Engineer: A lone tryptophan sits in a largely helical site on our target, a recombinase domain-containing protein from an Acidobacteriota bacterium.

The target sequence is: MAKMERVREEVSAPPAPDYWKRKTDAGWRLAAVEWIREASAETGSSETREQIPYGLKIADDCVHLEAHPIERESLLLMLELIVQDRTLSEVAAELNDRGFRNRRGGEWGPAAVFNLLPRMIEVGPHVFSQDEWAARRRRLFRAV

The starting 63-residue minibinder is: MSLLEEAKEFNEELSSKFRKAIDRAYENNEPGLTKEEKEEAERMIDRAFSDPELFEAFLKLFQ

Folding the sequences together gives this model.
Amino acid sequence: MAKMERVREEVSAPPAPDYWKRKTDAGWRLAAVEWIREASAETGSSETREQIPYGLKIADDCVHLEAHPIERESLLLMLELIVQDRTLSEVAAELNDRGFRNRRGGEWGPAAVFNLLPRMIEVGPHVFSQDEWAARRRRLFRAV
Amino acid sequence: MSLLEEAKEFNEELSSKFRKAIDRAYENNEPGLTKEEKEEAERMIDRAFSDPELFEAFLKLFQ
């Protein structure tokens, strides 16, 4: 087993045109590239596409947020299954079996469900009607 | 029991269920959680349930 030698060079100016040839002739292979930039130059001030919170969508007027009907149902199902002590894998499987898909169009996995746990809490009161929430609370917790 | 007490009890029960889900995921090594990630998730859940704006929204649902 050959040992791999690794070198890191700091640059202050673009490399000379023959830099890459010299490295290759010496037997080097590019392993990684590191880029730096000033953080404020590309902060959200110039980028308009922020992640829309799961369960909401941009309304047809392109200004307001409203409930995303399919994502809202996904959150409700996740909540019900979590309260019923199902595992995250079972929650993901049930979502997939019912035809729900994540925003990327892919199948749900336990990691994706785990990452939405705080979202389920934050979104619940804002996406349920008062009557729906009361009915689900009573059904989910037996205590009534 | 007052509406405030009902809302607090609901929050505690729901928080407990979410903590159980985190514990189970950690014990099953899903999705490869470290102990630190588990504890951070628990703190995030606690912060969400302690949010005054979220709690006020829950109170409105009980009215």

Analyst: Every structure and binding change I describe is computed, not observed. Residues numbered up to 63 are the binder's, and all higher numbers are the target's.

Engineer: Does glutamine in place of both Leu14 and Lys60 tend to improve or spoil binding?

Analyst: It tends to spoil predicted binding, so the starting design remains the current lead. Leu14 in helix 1 rests against Phe141, and the backbone of Lys60 in helix 3 hydrogen-bonds to Gln130. The mutant has no reliable pose. Glutamine may suit the aromatic ring less than leucine does, but either mutation could be responsible.

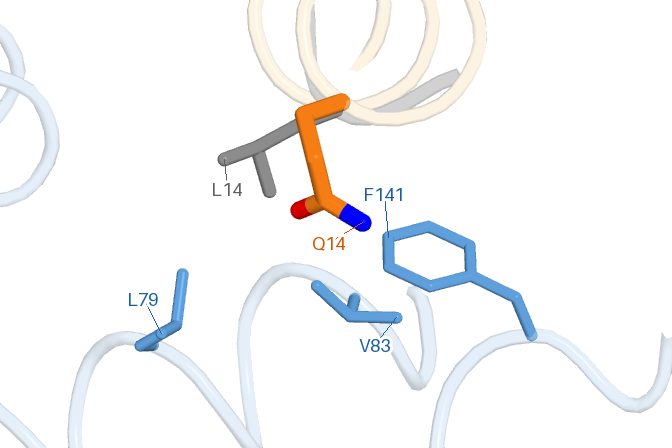
Glutamine in place of Leu14, overlaid on the earlier pose, with the old side chain gray, the new one orange and target Leu79, Val83 and Phe141 blue. Dashes in these pictures mark polar contacts in a single prediction; only those that persist from model to model count as bonds in the text.

Engineer: Estimate whether valine in place of Pro31 improves, impairs or maintains binding.

Analyst: It likely improves it greatly, and becomes the current lead. This loop proline touches only Ala111, whereas valine also reaches Pro110 and Phe114. Neighbouring Glu30 gains a hydrogen bond to the Leu88 backbone, suggesting that the loop seats better.

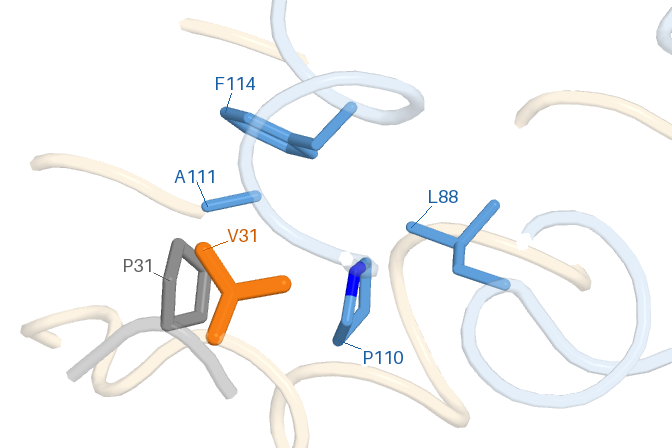
Valine in place of Pro31, near target Pro110, Ala111 and Phe114.

Engineer: What should I expect from tryptophan in place of Ile22 and glutamine in place of Glu30?

Analyst: They are expected to diminish binding sharply. Ile22 lies against Phe114 and Leu117, while Glu30 hydrogen-bonds to Leu88 and Ser89. Tryptophan may be too bulky, though no dependable structure emerges to show it.

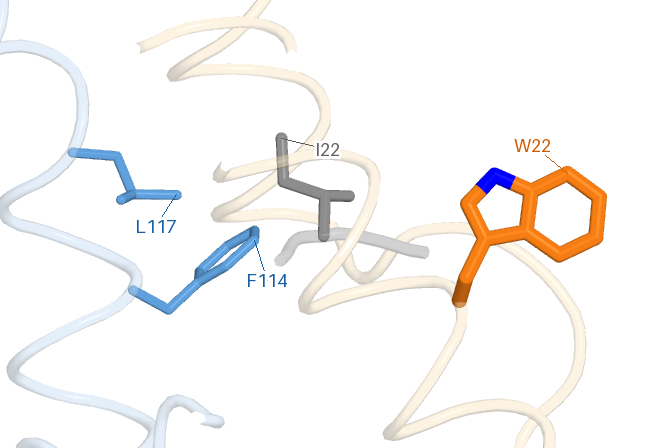
Tryptophan in place of Ile22, overlaid on the earlier pose beside target Phe114 and Leu117.

Engineer: Is binding lower or higher with aspartate in place of Leu33 and arginine in place of Ile45?

Analyst: Much lower, by prediction, with no settled placement. Leu33 in the loop meets Phe114, and Ile45 in helix 2 grazes Ile121. Both mutations bring charge to a greasy surface, where shedding water is probably costly.

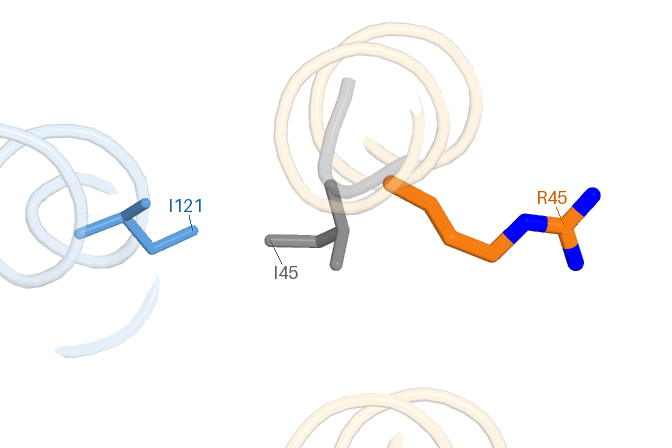
Arginine in place of Ile45, overlaid on the earlier pose beside target Ile121.

Engineer: Is the mutant with histidine in place of Arg24 and tryptophan in place of Leu61 worse than the current lead?

Analyst: No, they are predicted to be comparable, and the lead stays. Histidine trades arginine's hydrogen bond to the Asp85 backbone for contact with Thr87. Tryptophan adds Gly124 and Gln130 to leucine's partners, so gains and losses may cancel.

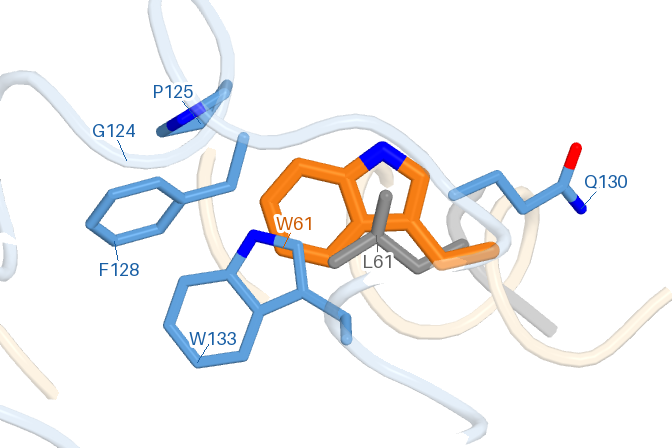
Tryptophan in place of Leu61, near target Gly124, Pro125, Gln130 and Trp133.

Engineer: Do leucine in place of Phe10 and isoleucine in place of Leu61 strengthen or weaken binding?

Analyst: They are predicted to strengthen it, and both are carried forward. Leu10 keeps Trp133 and Phe141 but gives up Arg137 and Leu140, while Ile61 keeps only Trp133. Leu14 now reaches Trp133 too, but the contacts don't clearly explain the gain.

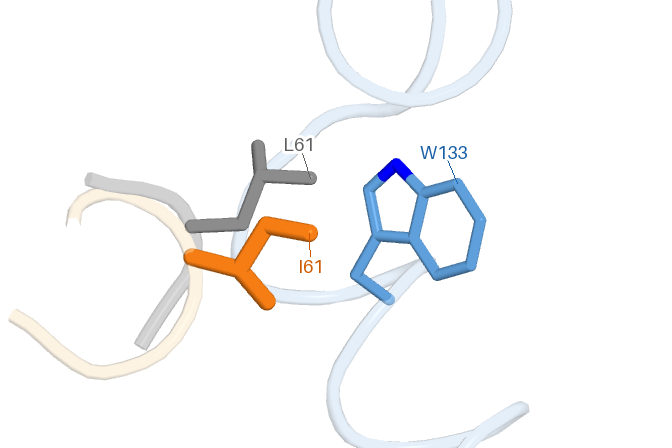
Isoleucine in place of Leu61 beside target Trp133, with the old binder overlaid on the new pose.

Engineer: Does methionine in place of both Phe49 and Phe62 improve or spoil binding?

Analyst: It tends to spoil it in the model. Met49 only brushes Ile121, where Phe49 sits snugly. That loss may outweigh the closer contact of Met62 with Arg137 and Ile45 with Ile121.

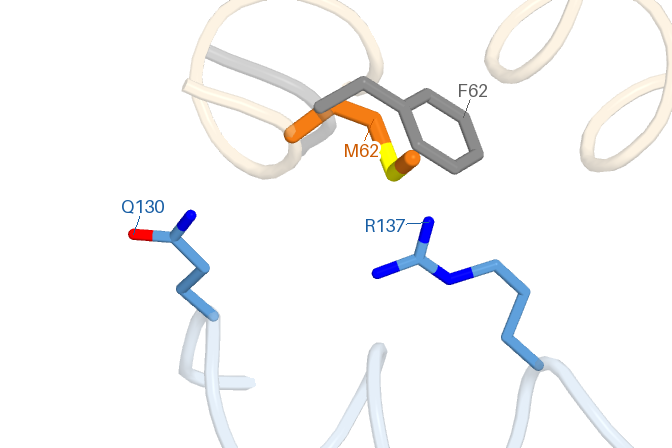
Methionine in place of Phe62, near target Gln130 and Arg137.

Engineer: What is your estimate for phenylalanine in place of Leu54?

Analyst: It likely maintains binding, leaving the lead unchanged. The ring in helix 3 keeps Pro125 and adds Ile121. Met44 also gains Ile121 while Ala48 loses it, so packing may simply be redistributed.

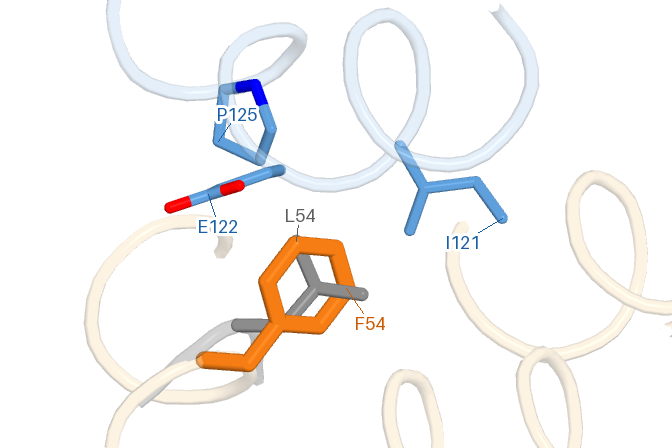
Phenylalanine in place of Leu54, near target Ile121, Glu122 and Pro125.

Engineer: What is the expected effect of methionine in place of Ala25 and tryptophan in place of Glu53?

Analyst: Binding is expected to diminish greatly, with no trustworthy pose. Ala25 sits against Leu88, whereas Glu53 has no steady target partner, so crowding at position 25 is a plausible cause.

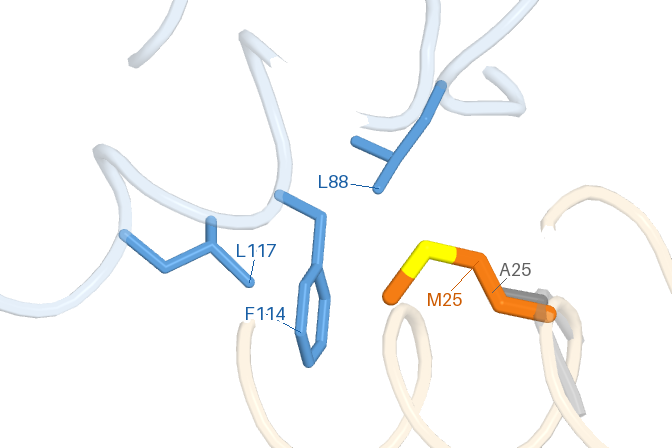
Methionine in place of Ala25, near target Leu88, Phe114 and Leu117.

Engineer: Is binding lower or higher with valine in place of Glu30?

Analyst: Predicted binding is far lower, and the binder's position becomes uncertain. Glu30 hydrogen-bonds to the backbones of Leu88 and Ser89 and to the serine side chain. Valine's side chain cannot, and as the sole mutation it points to a polar anchor here.

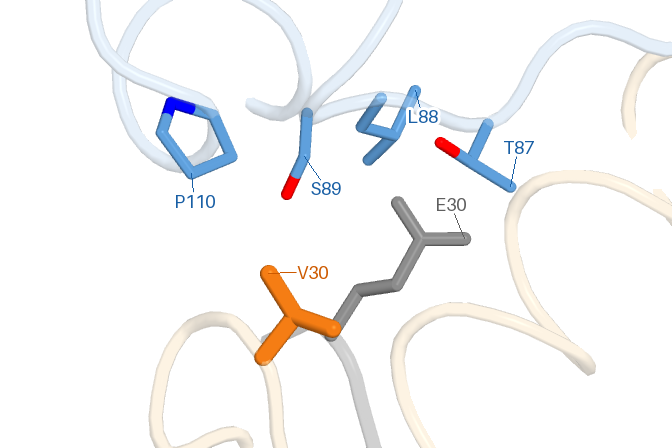
Valine in place of Glu30, near target Thr87, Leu88 and Ser89.

Engineer: Is a mutant with histidine in place of Ala21 and methionine in place of Ile61 worse than the lead?

Analyst: Yes, it is predicted to be far worse. Ala21 lightly touches Ile82 and Leu88, and Ile61 meets Trp133. Histidine may not fit, but without a credible pose I cannot separate the two.

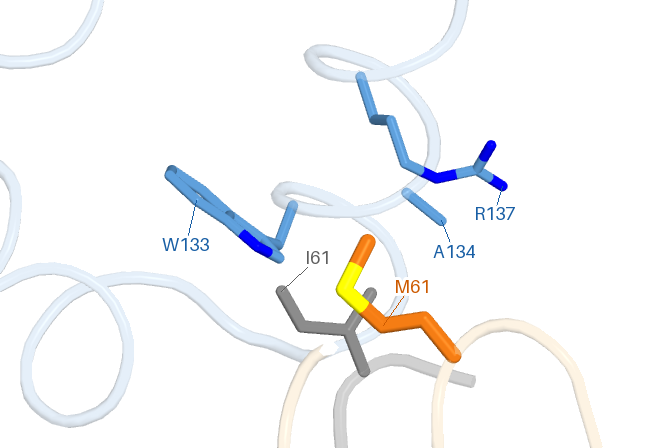
Methionine in place of Ile61, near target Trp133, Ala134 and Arg137.

Engineer: Do serine in place of Ala25 and isoleucine in place of Ala41 strengthen or weaken binding?

Analyst: They are predicted to weaken it severely, leaving no clear pose. The alanines lie against Leu88 and Phe114 respectively, in spots that may tolerate little polarity or bulk.

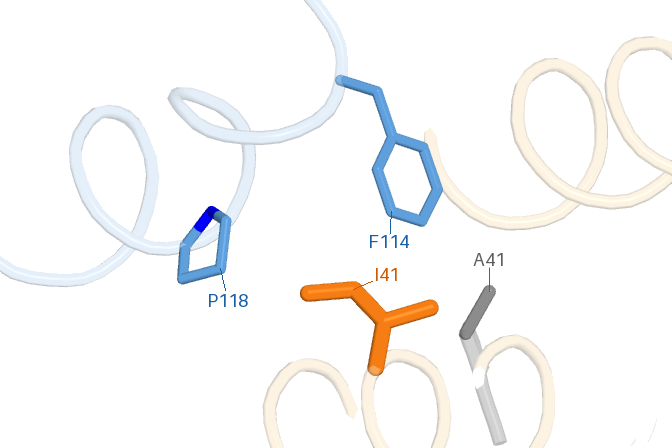
Isoleucine in place of Ala41, near target Phe114 and Pro118.

Engineer: Do proline in place of Val31 and glutamate in place of Ala57 improve or spoil binding?

Analyst: They spoil predicted binding badly, and the complex is poorly defined. Restoring proline presumably sacrifices valine's reach to Pro110 and Phe114, while glutamate puts charge where alanine meets Pro125.

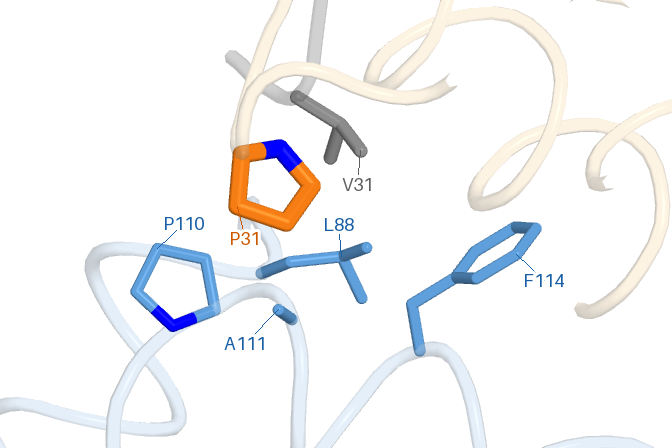
Proline in place of Val31, near target Pro110, Ala111 and Phe114.

Engineer: Estimate the effect of phenylalanine in place of both Glu13 and Leu54.

Analyst: It likely improves binding, and this mutant becomes the current lead. Glu13 touches only Phe141, whereas Phe13 nestles among nonpolar Val83, Phe128, Trp133 and Leu140. Phe54 extends from Pro125 to Ile121 and Glu122. Since Phe54 alone makes little difference, Phe13 probably drives the gain.

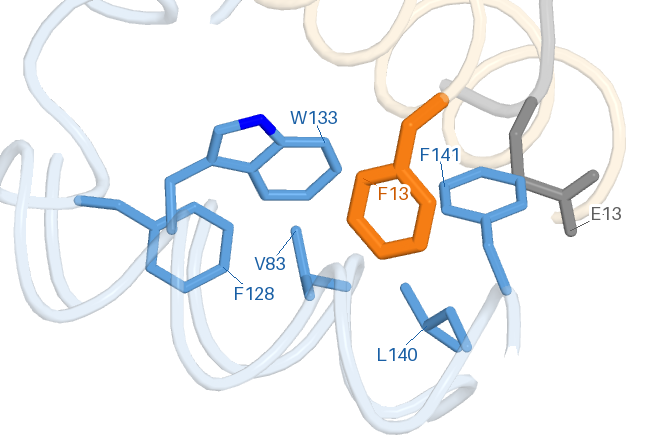
Phenylalanine in place of Glu13, near target Val83, Phe128, Trp133 and Leu140.

Engineer: What do you expect from glutamate in place of Phe13 and aspartate in place of Glu30?

Analyst: They are expected to diminish binding. Position 13 leaves its hydrophobic cluster for Phe141. Aspartate keeps the charge but merely grazes Ser89 and Pro110, apparently too short for glutamate's hydrogen bonds.

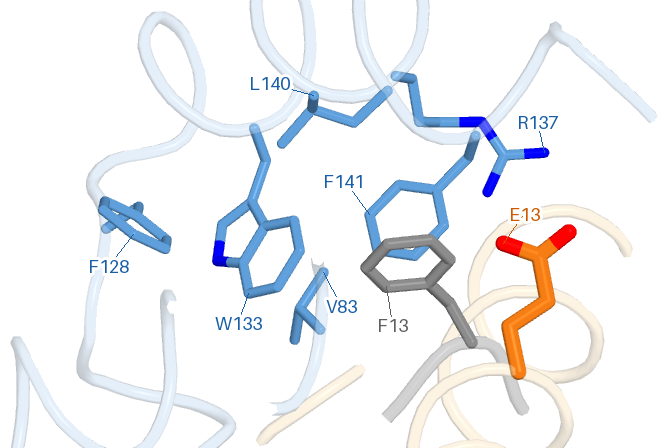
Glutamate in place of Phe13, near target Phe128, Trp133 and Phe141.

Engineer: Is binding lower or higher with tryptophan in place of Lys17 and arginine in place of Phe54?

Analyst: Far lower, as modelled. Trp17 contacts Ile82, Val83 and Asp85, but loses lysine's salt bridge to Asp85 and hydrogen bond to the Val83 backbone. Arg54 leaves Pro125. New salt bridges from Arg54 to Glu122 and Arg24 to Asp85 seem not to compensate.

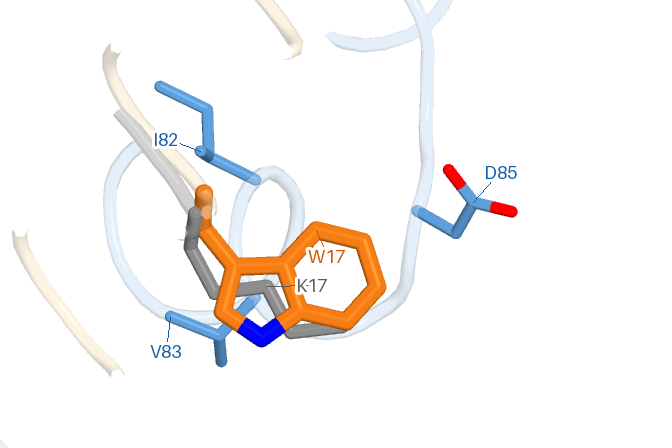
Tryptophan in place of Lys17, near target Ile82, Val83 and Asp85.

Engineer: Is the mutant with lysine in place of Arg24 and leucine in place of Ile61 worse than the lead?

Analyst: Yes, its computed binding is worse. Lysine keeps the hydrogen bond to the Asp85 backbone but loses the one to Arg86, along with arginine's packing. Leu61 gains Phe128 and Trp133 while Leu10 and Phe13 respectively lose them, perhaps through competition for space.

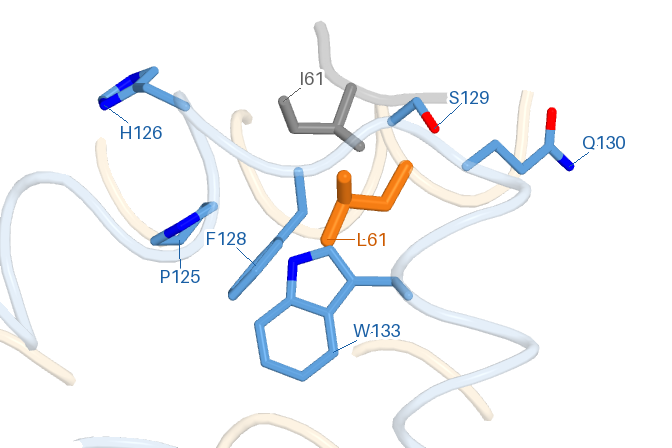
Leucine in place of Ile61, near target Pro125, Phe128 and Trp133.

Engineer: Do glutamate in place of Met44 and phenylalanine in place of Ile45 strengthen or weaken binding?

Analyst: They are predicted to weaken it greatly. Met44 covers Leu117 and Pro118, whereas glutamate finds no stable partner. Phe45 spreads from Leu117 to Pro118 and Ile121, so wider contact at one position is apparently not enough.

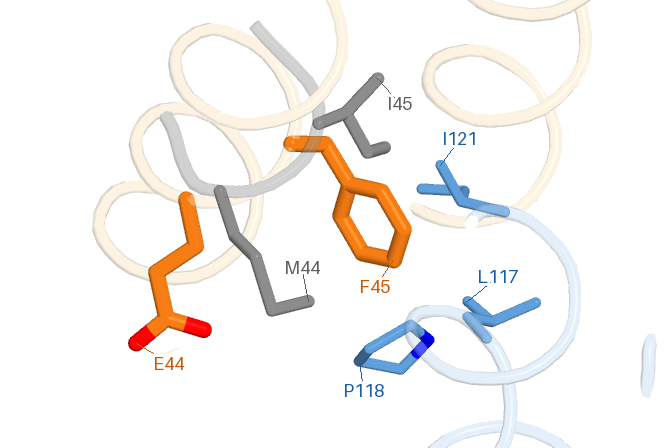
Glutamate in place of Met44 and phenylalanine in place of Ile45, near target Leu117, Pro118 and Ile121.

Engineer: Do lysine in place of Glu30 and tryptophan in place of Phe54 improve or spoil binding?

Analyst: They spoil modelled binding severely. Lysine loses the hydrogen bonds to Leu88 and Ser89, probably because its side chain cannot accept them. Tryptophan, though larger, leaves Pro125 and only skims Ile121 and Glu122.

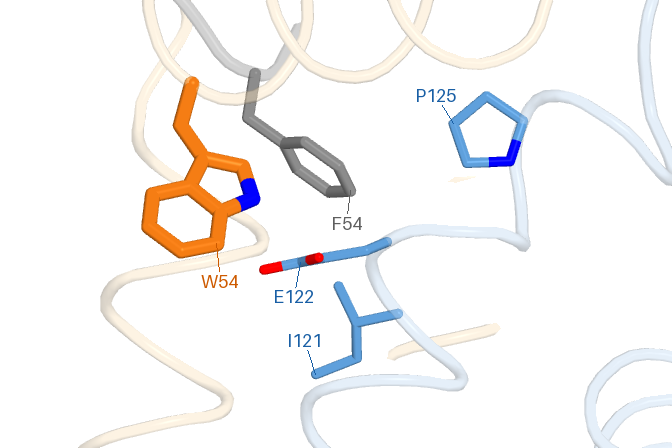
Tryptophan in place of Phe54, near target Ile121, Glu122 and Pro125.

Engineer: Which design comes out best overall?

Analyst: The one carrying Leu10, Phe13, Val31, Phe54 and Ile61. It is predicted to bind far better than the start, with a confidently modelled interface.

Its sequence is: MSLLEEAKELNEFLSSKFRKAIDRAYENNEVGLTKEEKEEAERMIDRAFSDPEFFEAFLKIFQ

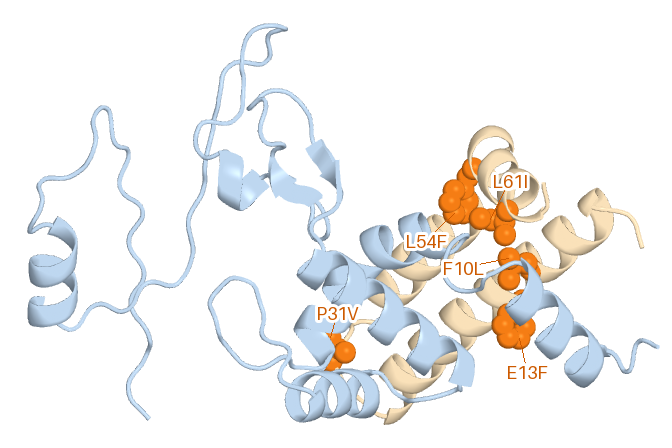
The final complex, with the target pale blue, the binder pale orange and side chains that differ from the start as orange spheres.

Engineer: So what does this target want from a binder?

Analyst: The predictions favor hydrophobic packing held by a few polar anchors. The clearest preferences are an aromatic ring at position 13 beside Phe128 and Trp133, valine at 31 against Pro110, Ala111 and Phe114, and glutamate at 30 reaching Leu88 and Ser89. Phe18, never varied, covers the nonpolar surface around Ile82 and Leu117.

Less certainly, because the mutations come in pairs, they favor Lys17 and Arg24 beside Asp85, alanines at 21, 25, 41 and 57, and nonpolar side chains at 14, 22, 33, 44, 45, 49 and 54. They argue against putting charge on the greasy face, enlarging those alanines or replacing Glu30.